# Nanobody design against an ATP synthase delta/epsilon subunit

The target is the ATP synthase delta/epsilon subunit beta-sandwich domain protein from Gleimia.

Target sequence: MKTANMLQVEVVTRKAQLWSGNATSVVVPAADGDLGILPKREPILAVLRAGTIRLDSESEGRLEFQVTGGFVSVDADFVTVVAEDGHML

Starting nanobody, numbered sequentially along the chain: DVQLVESGGGLVQPGGSLRLSCAASGDNLSSFVVGWYRQAPGKQRELVATIAPNGGTAYADSVKGRFTISRDNAKNTVYLQMNSLRPEDTAVYYCNALMVLSRGGLLDYWGQGTLVTVSS

Predicted starting complex, target first:
């Protein structure tokens, strides 16, 4: 079975993995406003401000994480959020 | 184990330039997200610039247009070119190499830092 139009997502802090799984979308608090990430986008690396990460997971519904800052890396539908600190809401 | 050694810091006048180097030993940086962070006295460490394995870069708003991060995989070294320096850029600059492992663990290595002083 293909996982078409899915992102593979890792949300981690420097201390712990907060979540790993597939999602249809991720929204992150980039420095100049929220950044939406959908499948098949070009690679991006962005610096995050303190705020809320939101994602629409494949199997767990909408999930939210509070973070203090960090960055997001997107490449080939793989989304890695590295937060300096944070927790799942 | 990875060791990171920063160099290139020093005293510079406003408007001047410095090039910081982050040389790695023990492992190849090509698979790491490498970042430059800085910490000024009394402030929390902040991300300044970062470069991904695929070459993508990102910058803090305060340094966009003035700083450039680059990677030389043959020398296992990452650079930060700092132009148009301002007194508020004064800080200890740290190199960080980070890799998120498939089981959610982290390889997270830091250098000792190099001091940059921009004196007005």
């Amino acid at each position: 079975m293909k996982t078409a139009n899915m992102l593979q997502v890792e949300v981690v802090t420097r201390k712990a993995q907060l979540w790993s799984g597939n999602a249809t979308s991720v929204v992150v608090p980039a420095a100049d406003g929220d950044l939406g990430i959908l499948p098949k986008r070009e690679p991006i690396l962005a610096v995050l401000r303190a705020g809320t990460i939101r994602l629409d997971s494949e199997s767990e519904g909408r999930l939210e994480f509070q973070v203090t800052g960090g960055f997001v890396s997107v490449d080939a539908d793989f989304v890695t959020v590295v937060a300096e600190d944070g927790h799942m809401l | 184990d990875v060791q990171l050694v920063e160099s290139g810091g020093g005293l510079v006048q406003p408007g001047g330039s410095l090039r910081l180097s982050c040389a790695a030993s023990g492992d190849n940086l090509s698979s790491f997200v490498v970042g430059w962070y800085r910490q000024a006295p009394g402030k929390q460490r902040e991300l300044v610039a970062t470069i991904a394995p695929n070459g993508g870069t990102a910058y803090a708003d305060s340094v966009k247009g003035r700083f450039t991060i680059s990677r030389d995989n043959a020398k296992n070294t990452v650079y930060l070119q700092m132009n148009s320096l301002r007194p508020e850029d004064t800080a200890v600059y740290y190199c960080n190499a980070l890799m998120v492992l498939s089981r959610g663990g982290l390889l997270d290595y830091w250098g000792q830092g190099t001091l940059v002083t921009v004196s007005s």

All structures here are models, and all effects on binding are estimates from them, untested by experiment.

Step 1. Once Leu106Gly/Asp108Gly is made, the binder is predicted to grip the target far more loosely than the baseline (the best design so far) does. In CDR3, Leu106 rests against target Arg14 and Asp108 forms a salt bridge with it. The variant cannot be placed reliably, plausibly because glycines supply neither nonpolar surface nor negative charge.

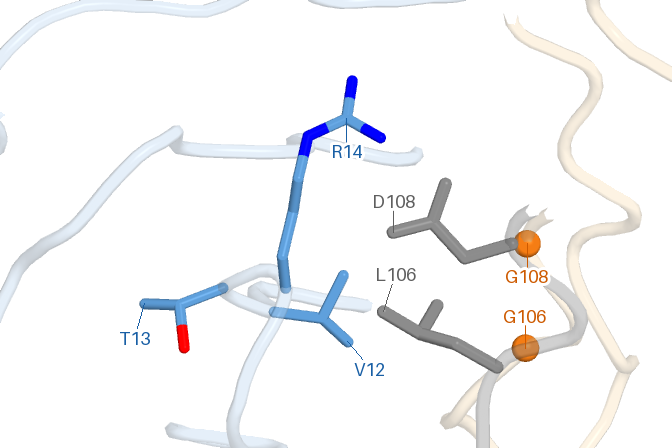
Leu106Gly/Asp108Gly laid onto the baseline pose near target Val12, Thr13 and Arg14, with old side chains gray, new ones orange and target residues blue. Throughout, dashed lines are the polar contacts of just the one model drawn; a bond that most other predictions lack is treated as absent in the text.

Step 2. Judged against the baseline, Ser102His/Leu106Tyr confers greatly diminished predicted binding. CDR3 position 102 only grazes target Glu10, before and after. Tyr106 keeps the contact with target Arg14 and adds hydrogen bonding to the backbone of Thr13 and Arg14, but binder Leu98 loses target Phe71. The larger side chains may shift the loop, though the contacts do not clearly explain so large a drop.

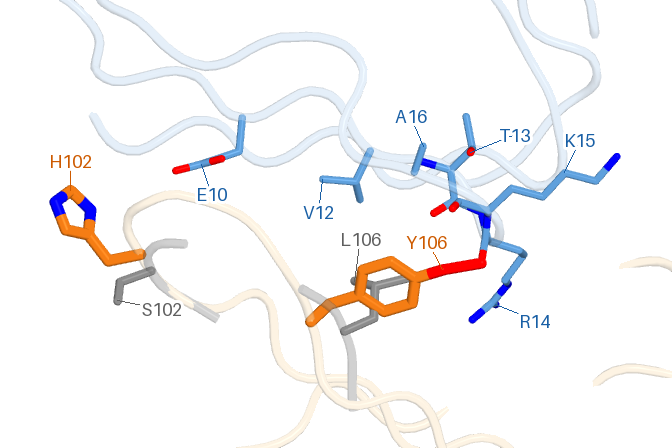
Ser102His/Leu106Tyr beside target Glu10, Thr13 and Arg14.

Step 3. As far as modeled binding goes, Leu106His/Asp108Glu is strongly detrimental. Both original residues meet target Arg14, and the variant has no dependable binding position. Glutamate keeps the charge but reaches farther, while histidine is more polar than leucine, so either could disturb the fit.

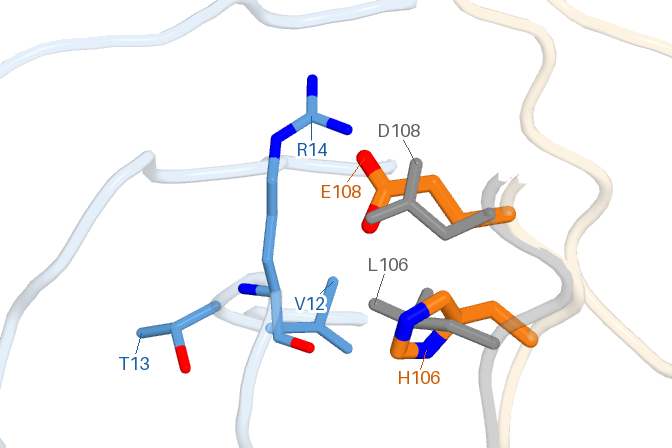
Leu106His/Asp108Glu laid onto the baseline pose near target Val12, Thr13 and Arg14.

Step 4. Ala58Phe on the target: probable severe impairment. Ala58 in CDR2 lies against target Leu45 and Ala46. With phenylalanine the model finds no convincing placement, which suggests that this spot has no room for an aromatic ring.

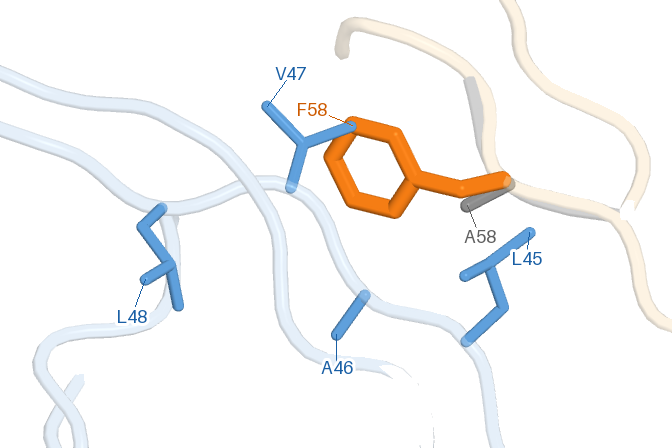
Ala58Phe laid onto the baseline pose near target Leu45, Ala46 and Val47.

Step 5. With Ala52Thr, the binder is expected to hold the target far more loosely than the baseline does. Ala52 in CDR2 only brushes target Leu45, whereas threonine presses against it. The added contact does not explain the loss, although a branched, polar side chain may sit poorly beside leucine.

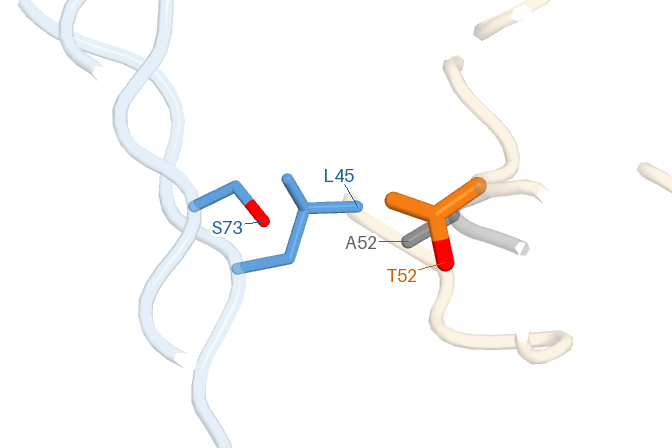
Ala52Thr beside target Leu45 and Ser73.

Step 6. Relative to the baseline, Tyr59Met/Leu106Gly gives much weaker predicted binding. Tyr59 in CDR2 is only lightly in contact with target Val47, while Leu106 lies against target Arg14. The variant's position is uncertain. Leu106Gly is shared with step 1 and is the likelier cause, but neither step tests it alone.

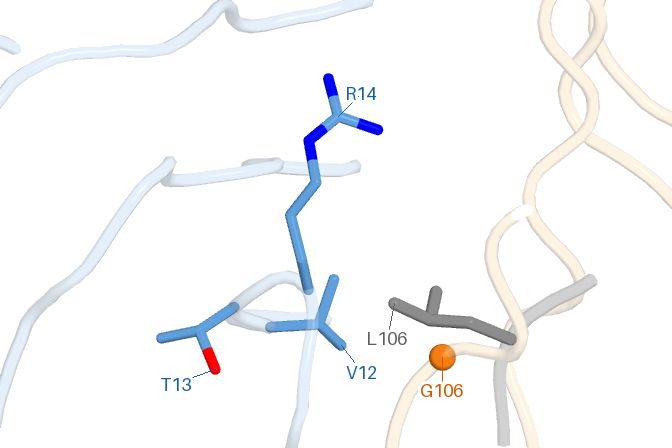
Leu106Gly near target Val12, Thr13 and Arg14.

Step 7. For predicted binding, Tyr59Lys/Asn96Arg is highly detrimental. Tyr59 skims target Val47, and Asn96 in CDR3 hydrogen bonds to target Arg14. No reliable complex emerges. Replacing that hydrogen bond partner with another positive charge could repel Arg14, though the lysine may also contribute.

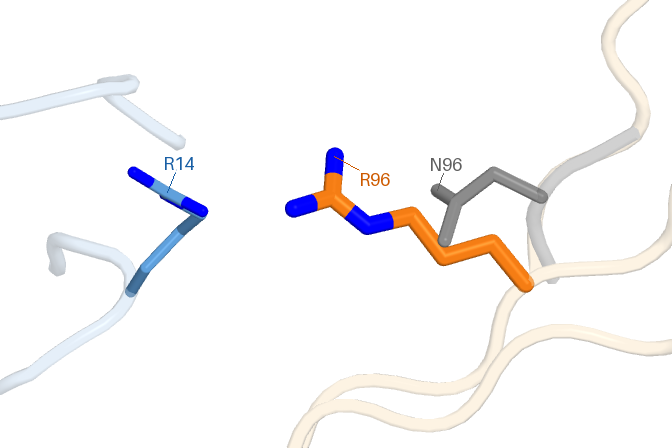
Asn96Arg near target Arg14.

Step 8. Gly104Ala on the target: probable wash. Gly104 in CDR3 has glancing contact with target Val12 and Gln17, and alanine makes no lasting contact. Those light touches seem to matter little. The starting design remains the baseline.

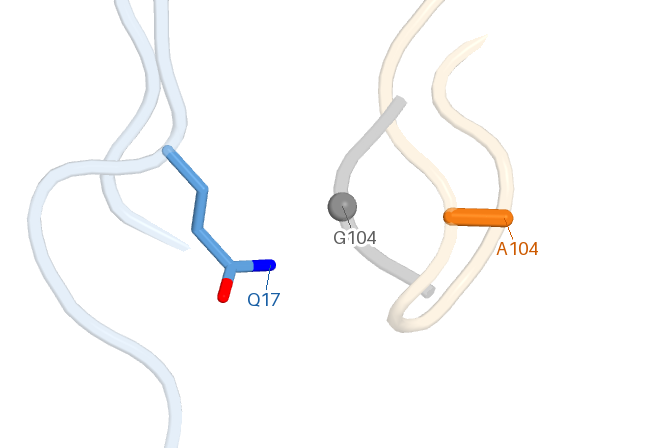
Gly104Ala near target Gln17.

Step 9. Once Arg103Gly/Leu106Val is made, the binder is predicted to grip the target more tightly than the baseline does. CDR3 position 103 just reaches target Gln17 with either residue, while position 106 moves from target Arg14 to Val12. Binder Leu98 trades target Phe71 for Arg14, and Asp108 now lies snugly against Arg14 as well as pairing with its charge. A smaller nonpolar residue may let the loop settle, and removing a positive charge near Arg14 may help, but the effects cannot be separated. Both mutations enter the baseline.

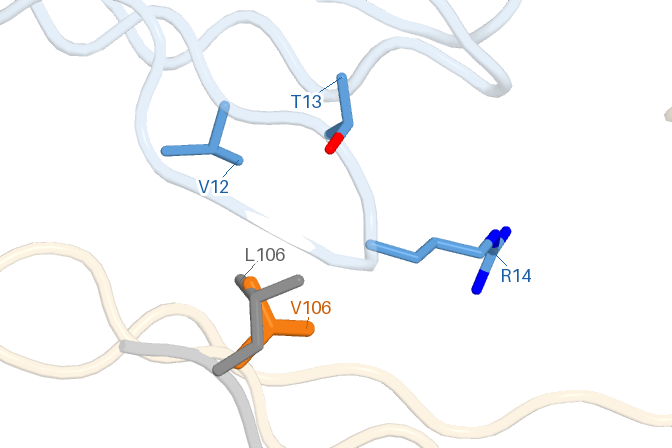
Leu106Val beside target Val12, Thr13 and Arg14.

Step 10. Judged against the new baseline, Tyr59Asp confers essentially no change in predicted binding. Both side chains only graze target Val47. Tolerance of so different a residue suggests that position 59 contributes little, and points further toward the partner mutations in steps 6 and 7. Tyr59 stays.

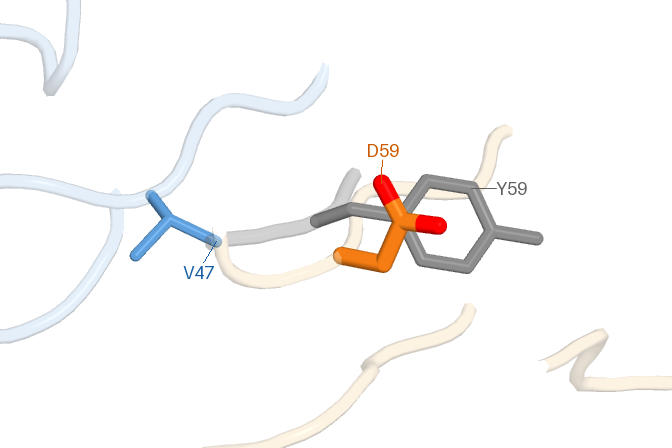
Tyr59Asp near target Val47.

Step 11. As far as computed binding goes, Ala58Val/Asp108Asn is strongly detrimental. Ala58 sits against target Leu45 and Ala46, and Asp108 makes the salt bridge to target Arg14. The model cannot settle on a position for the variant. Valine adds bulk where phenylalanine was poorly tolerated and asparagine removes the charge, so either could be responsible.

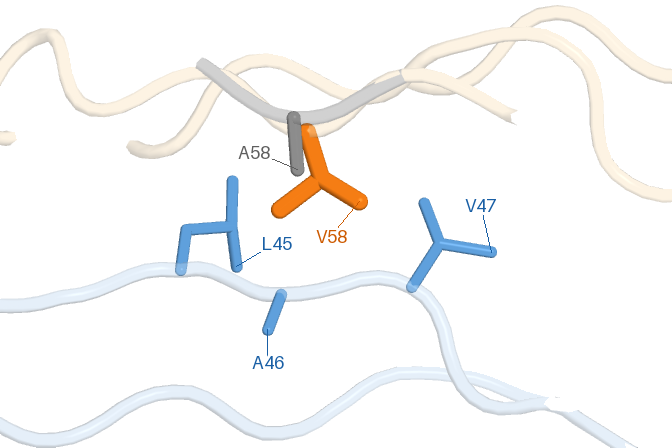
Ala58Val laid onto the baseline pose near target Leu45, Ala46 and Val47.

Step 12. Ala58Gly on the target: probable improvement. Alanine's close contact with target Leu45 and Ala46 gives way to light contact with Leu45 and Val47. Together with the phenylalanine and valine results, this suggests that space is tight and even a methyl group hinders CDR2's fit. Gly58 joins the baseline.

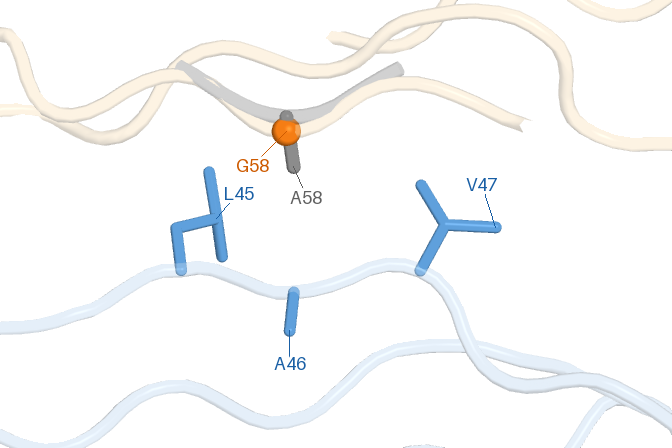
Ala58Gly beside target Leu45, Ala46 and Val47.

Step 13. With Leu98Ile/Gly103Phe, the binder is expected to hold the target about as tightly as the baseline does. In CDR3, Leu98 contacts target Arg14 and Val82, while isoleucine contacts Arg14 and Phe71, apparently an even exchange of nonpolar partners. Phe103 does no more than brush target Gln17, as glycine does. Neither mutation is kept.

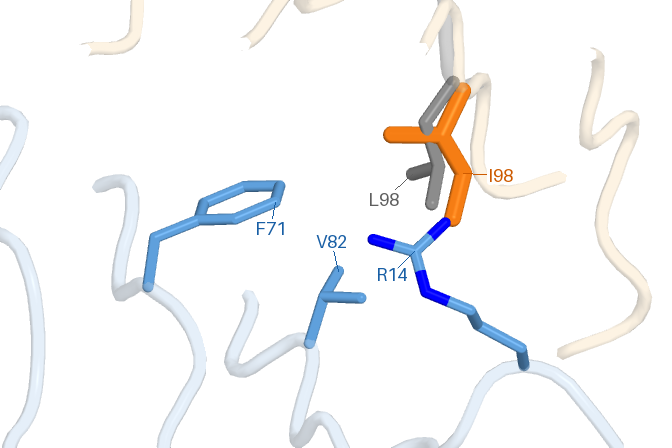
Leu98Ile among target Arg14, Phe71 and Val82.

Step 14. Compared with the baseline, Tyr59Phe leaves predicted binding about the same. Tyrosine skims target Ala31 and Val47, and phenylalanine skims only Val47. The hydroxyl appears dispensable, as expected for a peripheral position, and the baseline is unchanged.

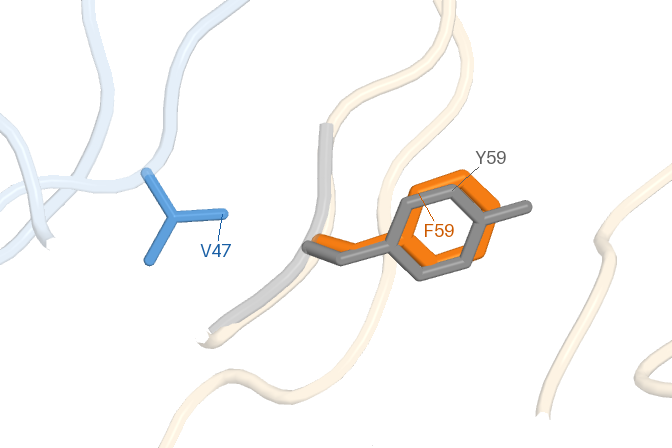
Tyr59Phe near target Val47.

Step 15. For modeled binding, Asn96Lys/Gly104Trp is highly detrimental. Asn96 hydrogen bonds to target Arg14, and Gly104 lightly meets target Glu10, Val12 and Gln17. The variant has no trustworthy placement. As in step 7, a positive charge at 96 may repel Arg14, but tryptophan could also crowd the tip of CDR3.

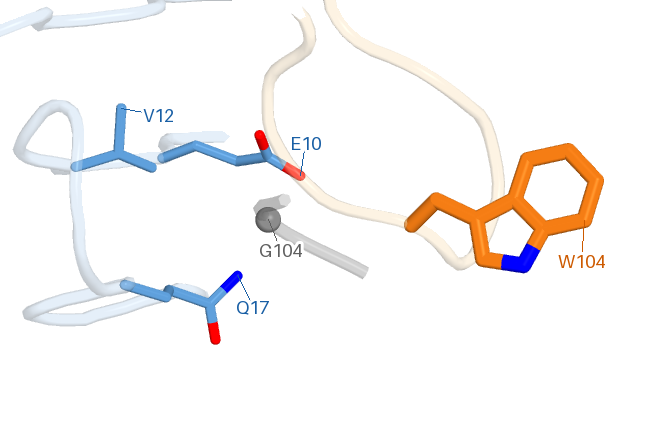
Gly104Trp laid onto the baseline pose near target Glu10, Val12 and Gln17.

Step 16. Gly56Leu on the target: probable improvement. Gly56 in CDR2 hardly reaches target Leu45, whereas leucine nestles against target Pro43 and Ile44. Binder Asn54 loses its hydrogen bond to target Asp75, and binder Val100 loses contact with target Thr80. Covering the nonpolar patch appears to outweigh both losses, and Leu56 is carried forward.

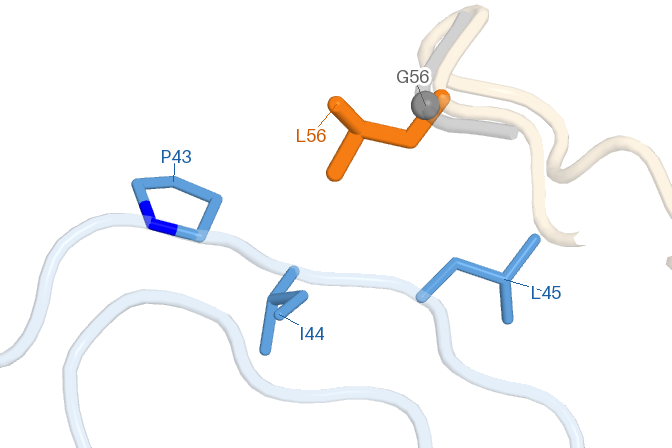
Gly56Leu beside target Pro43, Ile44 and Leu45.

The best design overall carries Gly56Leu/Ala58Gly/Arg103Gly/Leu106Val. It is predicted to bind far better than the starting design, with a confidently modeled interface.

Final sequence: DVQLVESGGGLVQPGGSLRLSCAASGDNLSSFVVGWYRQAPGKQRELVATIAPNGLTGYADSVKGRFTISRDNAKNTVYLQMNSLRPEDTAVYYCNALMVLSGGGVLDYWGQGTLVTVSS

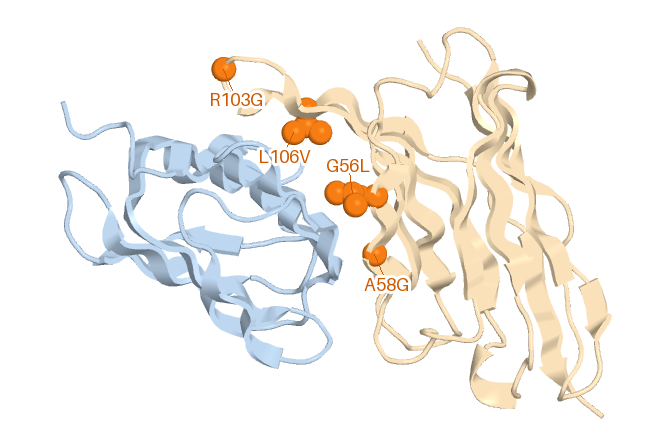
The final complex, with the target pale blue, the binder pale orange and side chains that differ from the start as orange spheres.

The predictions favor a binder that surrounds target Arg14. In the final model, binder Tyr37 and Asn96 hydrogen bond to it, Asp108 supplies the salt bridge, and Leu98, Val106 and Trp110 lie against it. This points to a neutral hydrogen bond partner at 96, aspartate at 108 and a compact nonpolar residue at 106. Variants with a positive charge at 96, any tested replacement of Asp108, or glycine, histidine or tyrosine at 106 all fare much worse, though each carries a second mutation.

The models also favor nonpolar cover for the target's hydrophobic surface. Binder Val33 and Leu47 meet target Phe71, with Leu47 also reaching Val47. Binder Thr50 meets target Leu45, Leu98 meets Val82, and Val100 meets Val12. In the framework, binder Asp61 rests on target Ala31, and Lys64 pairs with target Asp32. Binder Arg45 pairs with target Glu84, although it also sits near the like charge of Arg14.

In CDR2, the predictions favor leucine at 56 to reach target Pro43 and Ile44, glycine at 58, and alanine over threonine at 52. Position 59 tolerates both aspartate and phenylalanine with no predicted gain. The main things to avoid appear to be extra bulk at 52 and 58, beside target Leu45, and disruption of the polar contacts around target Arg14.